# Mutational analysis of a nanobody designed against a bacterial HIT family protein

Target, a bacterial HIT family protein: MDCCVFCELETVLTENDLAKAFYDNNPVSEGHVLIVPKRHVEDYFALTTDEKNAIDDLLLKCKVDLDDRYTPAGYNIGVNCGKDAGQTIFHCHVHLIPRYIGDVADPTGGVRGVIPEKQNYKS

Starting nanobody, numbered sequentially along its chain: EVQLQASGGGLVQAGGSLRLSCAASRSDIEIYVFGWYRQAPGKQRELVASISKKGRSLYPDSVKGRFAISRDNAENTVYLQMNSLKPEDTAVYYCNTWVRGLRDFWGQGTQVTVSS

All structures and effects on binding reported here were predicted by computation, and none was measured experimentally.

1. The first round introduced N96->S/R103->Y into CDR3; relative to the parent sequence, predicted binding deteriorated sharply. In the parent, N96 hydrogen-bonded to target K61, while R103 lay against target E15 and formed a salt bridge with D17. The variant could not be placed reliably on the target. Serine is shorter than asparagine and tyrosine lacks a positive charge, so either mutation could have been responsible.

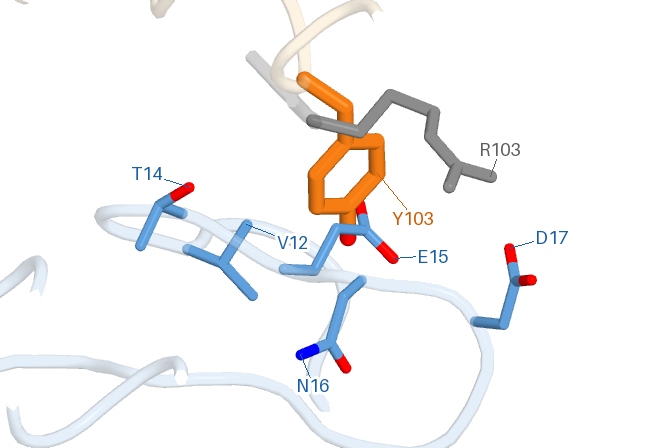
R103->Y near target E15 and D17, with the variant overlaid on the parent's pose, the old side chain gray, the new one orange and target residues blue. Only one of the repeated predictions is pictured each time, with dashes for its possible hydrogen bonds; the text goes by what most predictions agree on, which may be fewer bonds.

2. Relative to the parent sequence, N96->D/W98->Q seemed in the model to strongly disfavor complex formation. No dependable binding mode emerged. W98, also in CDR3, had rested on K61 and V64 of a target helix and hydrogen-bonded to D65. Aspartate at 96 might in principle have paired with target K61, but glutamine at 98 offered no equivalent of the broad indole ring.

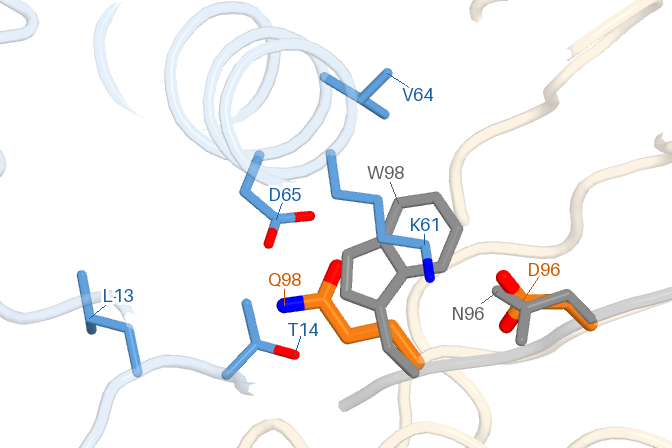
N96->D/W98->Q overlaid on the parent's pose, near target K61, V64 and D65.

3. The K53->R/V99->A/L102->K change was predicted to help binding. In CDR2, K53 had only grazed target D68, whereas R53 hydrogen-bonded to it through the binder backbone. In CDR3, K102 similarly replaced marginal contacts with a backbone hydrogen bond to target T14, and A99 remained as peripheral to target L13 as valine had been. Framework L47 lost its packing against target L60. The new bonds suggested better-seated loops, although no single mutation could be credited. All three were carried forward into the new parent.

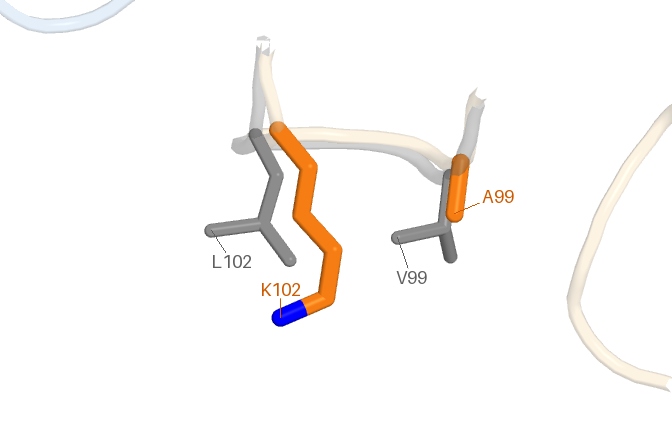
V99->A and L102->K, with no target residue near enough to be drawn.

4. Computed binding by the R100->L variant trailed that of the parent sequence. This CDR3 arginine packed against L13, on a target strand, and lay near the like-charged target R69. Leucine kept the packing and removed the apparent repulsion, so the contacts did not explain the decline. R100 was retained.

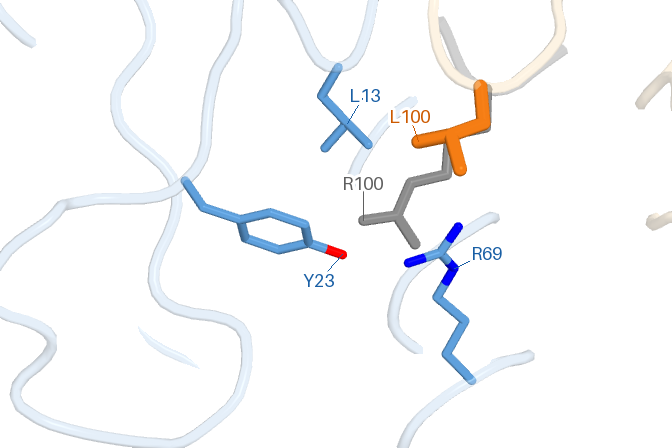
R100->L beside target L13, Y23 and R69.

5. With K54->Y in CDR2, predicted binding deteriorated relative to the parent sequence. K54 had packed on target D68, hydrogen-bonded to it through the binder backbone, and bonded to the backbone of D68 as well. Tyrosine preserved only the packing. A flexible, positive side chain probably suited this acidic site better than a rigid ring, and lysine was kept.

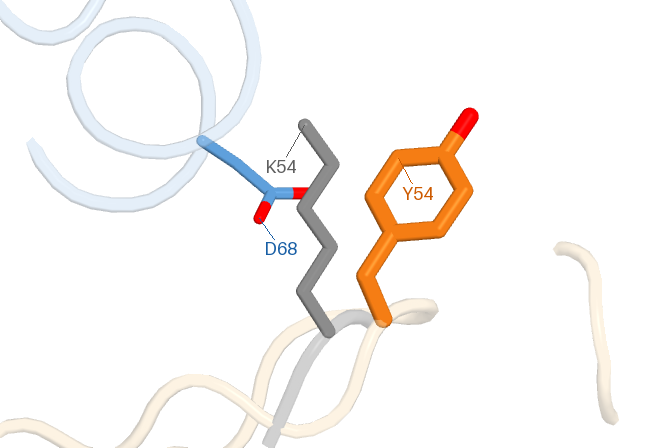
K54->Y next to target D68.

6. Compared with the parent sequence, S50->T/N96->Y appeared to disfavor the modelled complex. Threonine at CDR2 position 50, like serine, scarcely reached target V64. Y96 lost the hydrogen bond to target K61 and found no stable partner. Elsewhere, binder V33 and L47 gained packing on target V64 and L60, respectively, but Y37 lost its packing on target D57, R103 its packing on E15, and K102 its bond to T14. The bulky tyrosine may have shifted the interface, though its effect was not isolated.

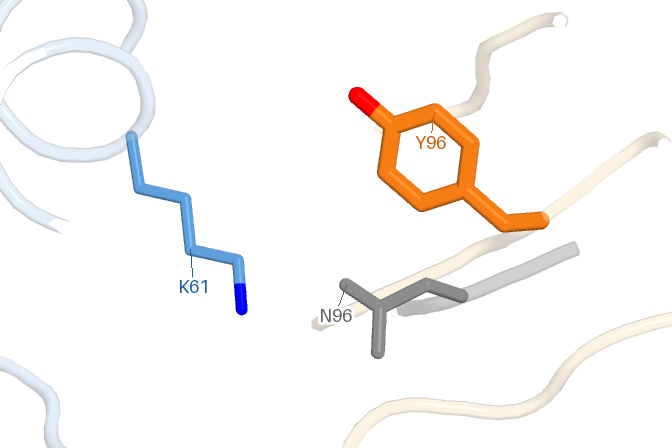
N96->Y near target K61.

7. The R56->Q/L58->I/D104->S change was predicted to hurt binding severely, and the variant had no credible pose. In CDR2, R56 had formed a salt bridge with target D68 and a hydrogen bond to the backbone of D67, while L58 only brushed target K63 and V64. In CDR3, D104 had formed a salt bridge with target K61, packed on N16 and bonded backbone to backbone with E15, despite lying near the like-charged D57. Removing charge pairing from both loops together was a plausible cause.

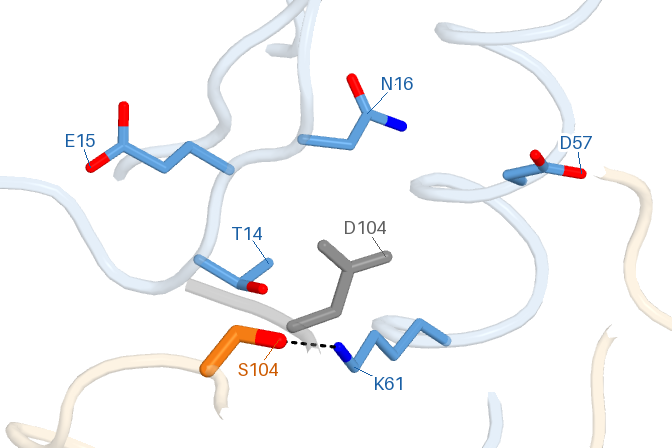
D104->S among target E15, N16, D57 and K61.

8. Predicted binding by the R100->Y variant resembled that of the parent sequence. Tyrosine packed on target L13 as arginine had, without placing a positive charge near target R69. A charge was evidently not required here, but removing it brought no clear advantage, and the parent was unchanged.

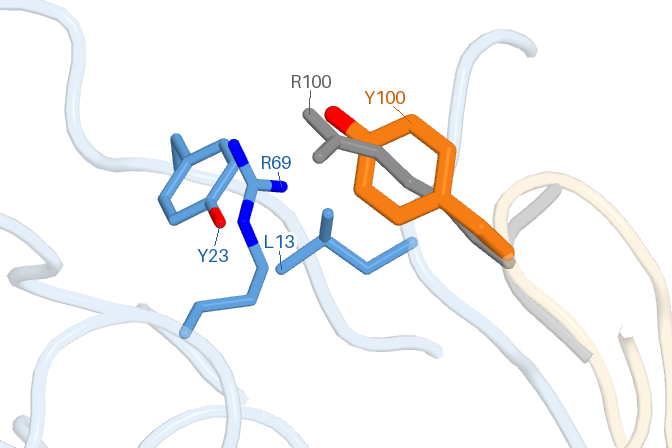
R100->Y beside target L13, Y23 and R69.

9. For W98->D/R103->K, predicted binding fell far below that of the parent sequence, with no trustworthy placement on the target. Lysine conserved the charge that R103 had presented to target D17, though not the flat guanidinium group that may have aided packing on E15. Aspartate was the more drastic mutation, putting a small charged group where W98 had covered target K61 and V64. It was the likelier cause, but the two were not separated.

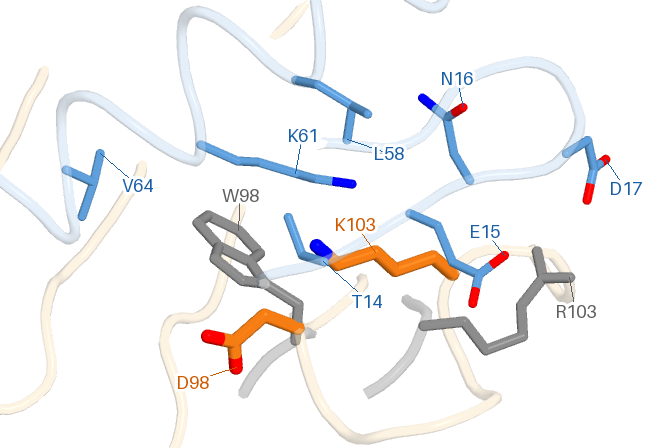
W98->D/R103->K overlaid on the parent's pose, near target E15, D17, K61 and V64.

10. Relative to the parent sequence, D28->S/V33->L in CDR1 seemed to favor complex formation in the model. Position 28 had no persistent target contact with either side chain. V33 had hardly reached target V64, whereas the longer leucine packed on both V64 and D65. Binder L47 also regained target L60, and W98 acquired a hydrogen bond to the backbone of target K61. The contacts pointed to better filling of the space beside the helix, and both mutations entered the parent.

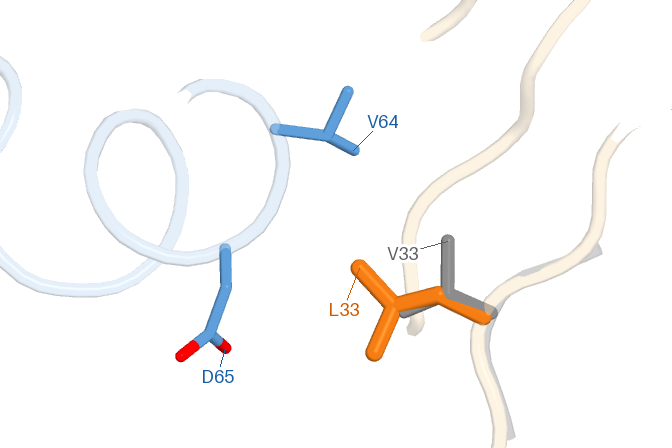
V33->L next to target V64 and D65.

11. The R56->K change was computed to be about neutral for binding. Arginine's salt bridge with target D68 and its hydrogen bond to the backbone of D67 gave way to a glancing contact with D67. Those bonds therefore seemed dispensable, at least while a positive charge remained near these aspartates. Arginine stayed in the parent.

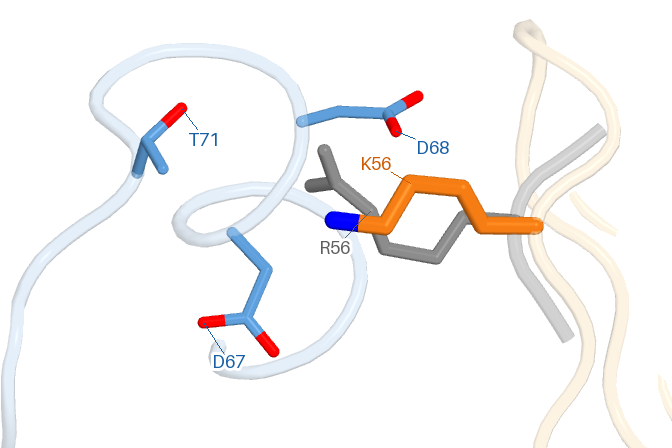
R56->K near target D67, D68 and T71.

12. Predicted binding by the W98->Q variant trailed far behind that of the parent sequence. Tryptophan had packed on target K61 and V64 and bonded to the K61 backbone; with glutamine, no reliable complex was obtained. This mutation alone was thus damaging enough to account for round 2. Glutamine can also donate hydrogen bonds, so the critical feature was probably the large ring covering valine and the aliphatic part of lysine.

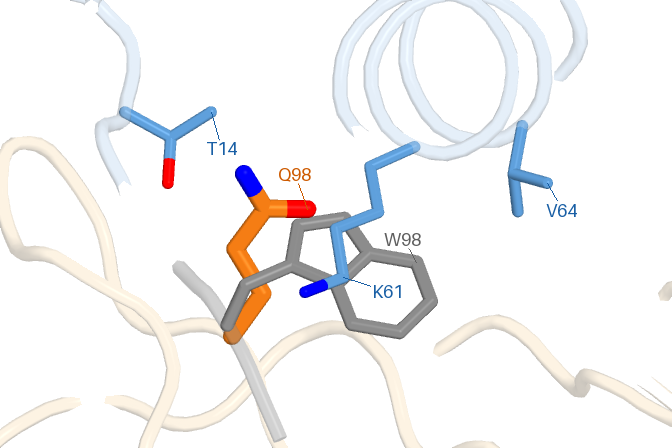
W98->Q overlaid on the parent's pose, near target T14, K61 and V64.

13. With S50->L, predicted binding improved on that of the parent sequence. Serine had made only slight contact with target V64, whereas leucine packed on both L60 and V64. Binder S52 and L58 also settled against V64, and R56 against target D68, although L47 lost target L60 and W98 lost its bond to the K61 backbone. Leucine apparently covered a hydrophobic patch that serine, and the threonine of round 6, were too short to fill. The variant became the parent.

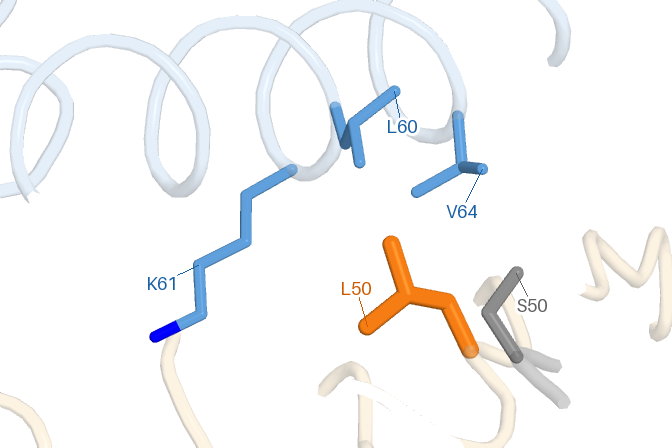
S50->L beside target L60, K61 and V64.

14. Relative to the parent sequence, L33->I/R56->N/D104->Y seemed to strongly disfavor the predicted complex. I33 maintained packing on target V64 and D65, but N56 gave up the salt bridge with target D68 and most of the packing there. Y104 traded the salt bridge with target K61 for packing on E15, N16 and K61 and hydrogen bonds to D57 and K61. Binder Y37 also bonded to K61, yet W98 lost target V64, and G101 lost its backbone pairing with target L13. The new contacts apparently could not offset the lost charges and disturbed CDR3. As in round 7, positions 56 and 104 changed together, so neither could be blamed alone.

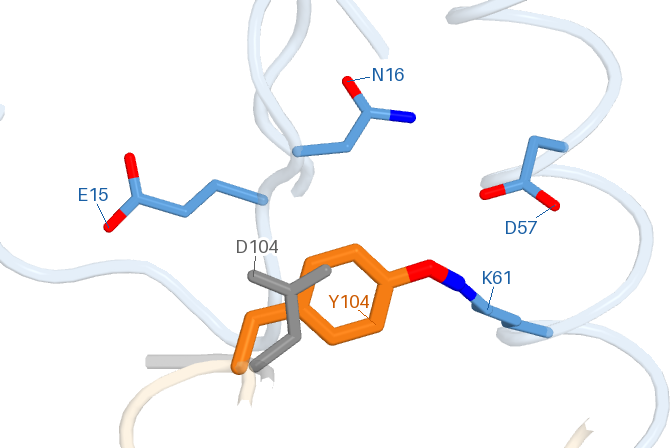
D104->Y among target E15, N16, D57 and K61.

15. The R100->L change, repeated in the current parent sequence, was predicted to be roughly neutral for binding. Arginine now packed on target R69 as well as L13, while leucine contacted only L13. Lost packing and relieved repulsion may have balanced, although the contacts did not explain why the same mutation had been unfavorable in round 4. It was not adopted.

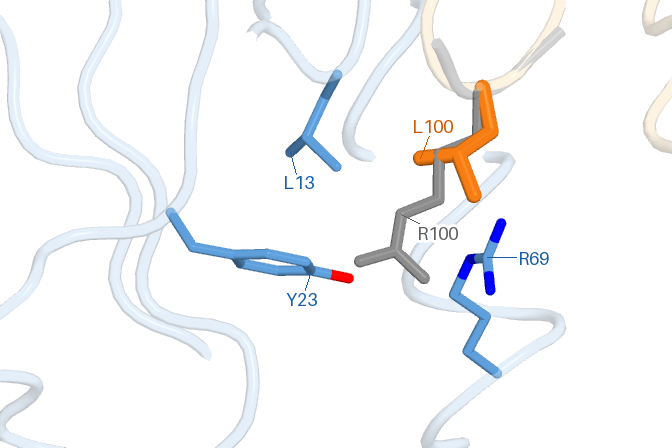
R100->L in the updated parent, beside target L13, Y23 and R69.

16. Computed binding by the L33->V revertant was weaker than that of the parent sequence. Packing on target V64 and D65 shrank to a marginal contact with V64, and binder W98 exchanged its packing on V64 for D65. By isolating position 33, this round supported leucine as a source of the gain in round 10, probably through its longer reach. L33 was kept.

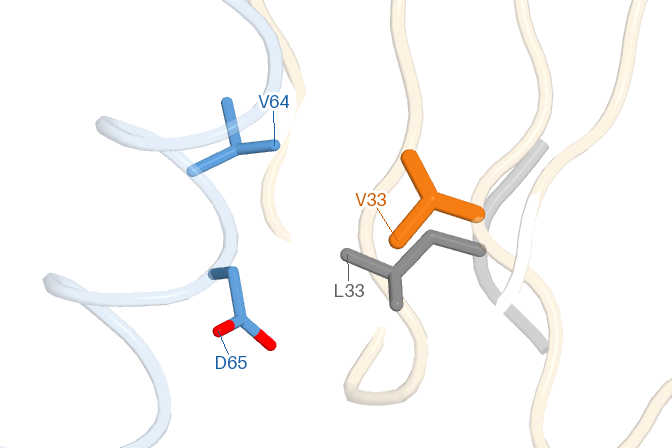
L33->V next to target V64 and D65.

17. For N96->F, predicted binding deteriorated greatly relative to the parent sequence. Phenylalanine packed on target K61 but could not reproduce asparagine's hydrogen bond. Binder Y32 gained contacts with target R69, and L33 with K61, while S52 and W98 lost target V64 and G101 lost its backbone bond to target L13. Consistent with the tyrosine in round 6, an aromatic ring here appeared both to remove a polar contact and to displace its neighbors.

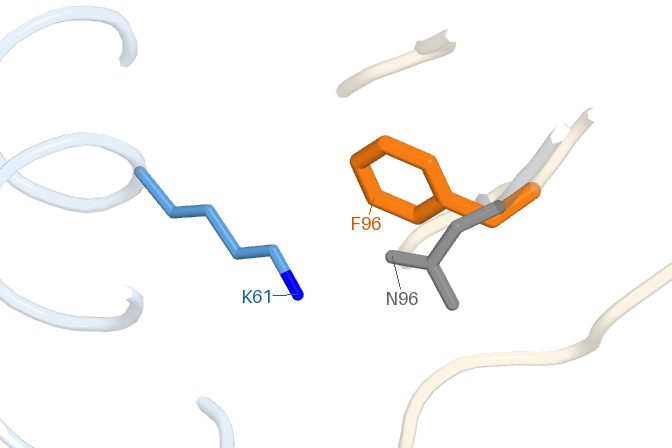
N96->F near target K61.

The best design was that of round 13, which carried D28->S/V33->L/S50->L/K53->R/V99->A/L102->K. It had a confidently modelled interface and was predicted to bind far better than the starting nanobody.

Its sequence was: EVQLQASGGGLVQAGGSLRLSCAASRSSIEIYLFGWYRQAPGKQRELVALISRKGRSLYPDSVKGRFAISRDNAENTVYLQMNSLKPEDTAVYYCNTWARGKRDFWGQGTQVTVSS

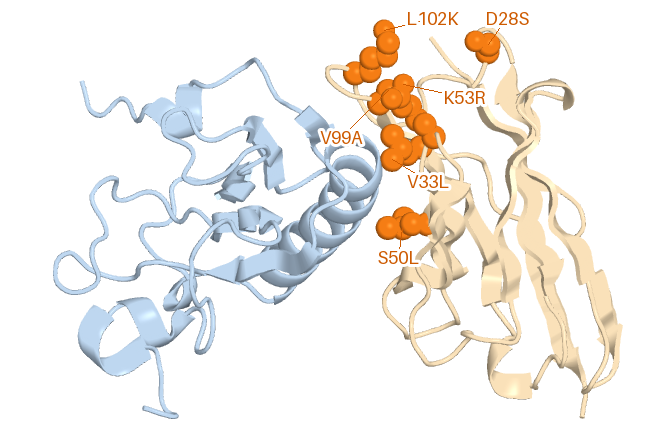
The complete final complex, with the target pale blue, the binder pale orange and side chains differing from the start shown as orange spheres.

Overall, the predictions favored hydrophobic coverage of the target helix around L60 and V64. Leucines at binder positions 33 and 50 and tryptophan at 98 supplied it, supported by S52 and L58. Target K61 was best served by the small polar N96, together with a salt bridge from D104, although the latter was never mutated alone. At target D67 and D68, the models favored a basic CDR2, with lysine at 54 and either arginine or lysine at 56. The binder's G101 paired with the backbone of target L13, while framework Y37 bonded to target D57 and Q44 to D50 and N53; these three binder positions were never varied. Position 100 was more tolerant, but no replacement surpassed arginine. The predictions argued against short side chains at 33 and 50, aromatic rings at 54 and 96, smaller polar residues at 98, and combinations that removed the charges at both 56 and 104.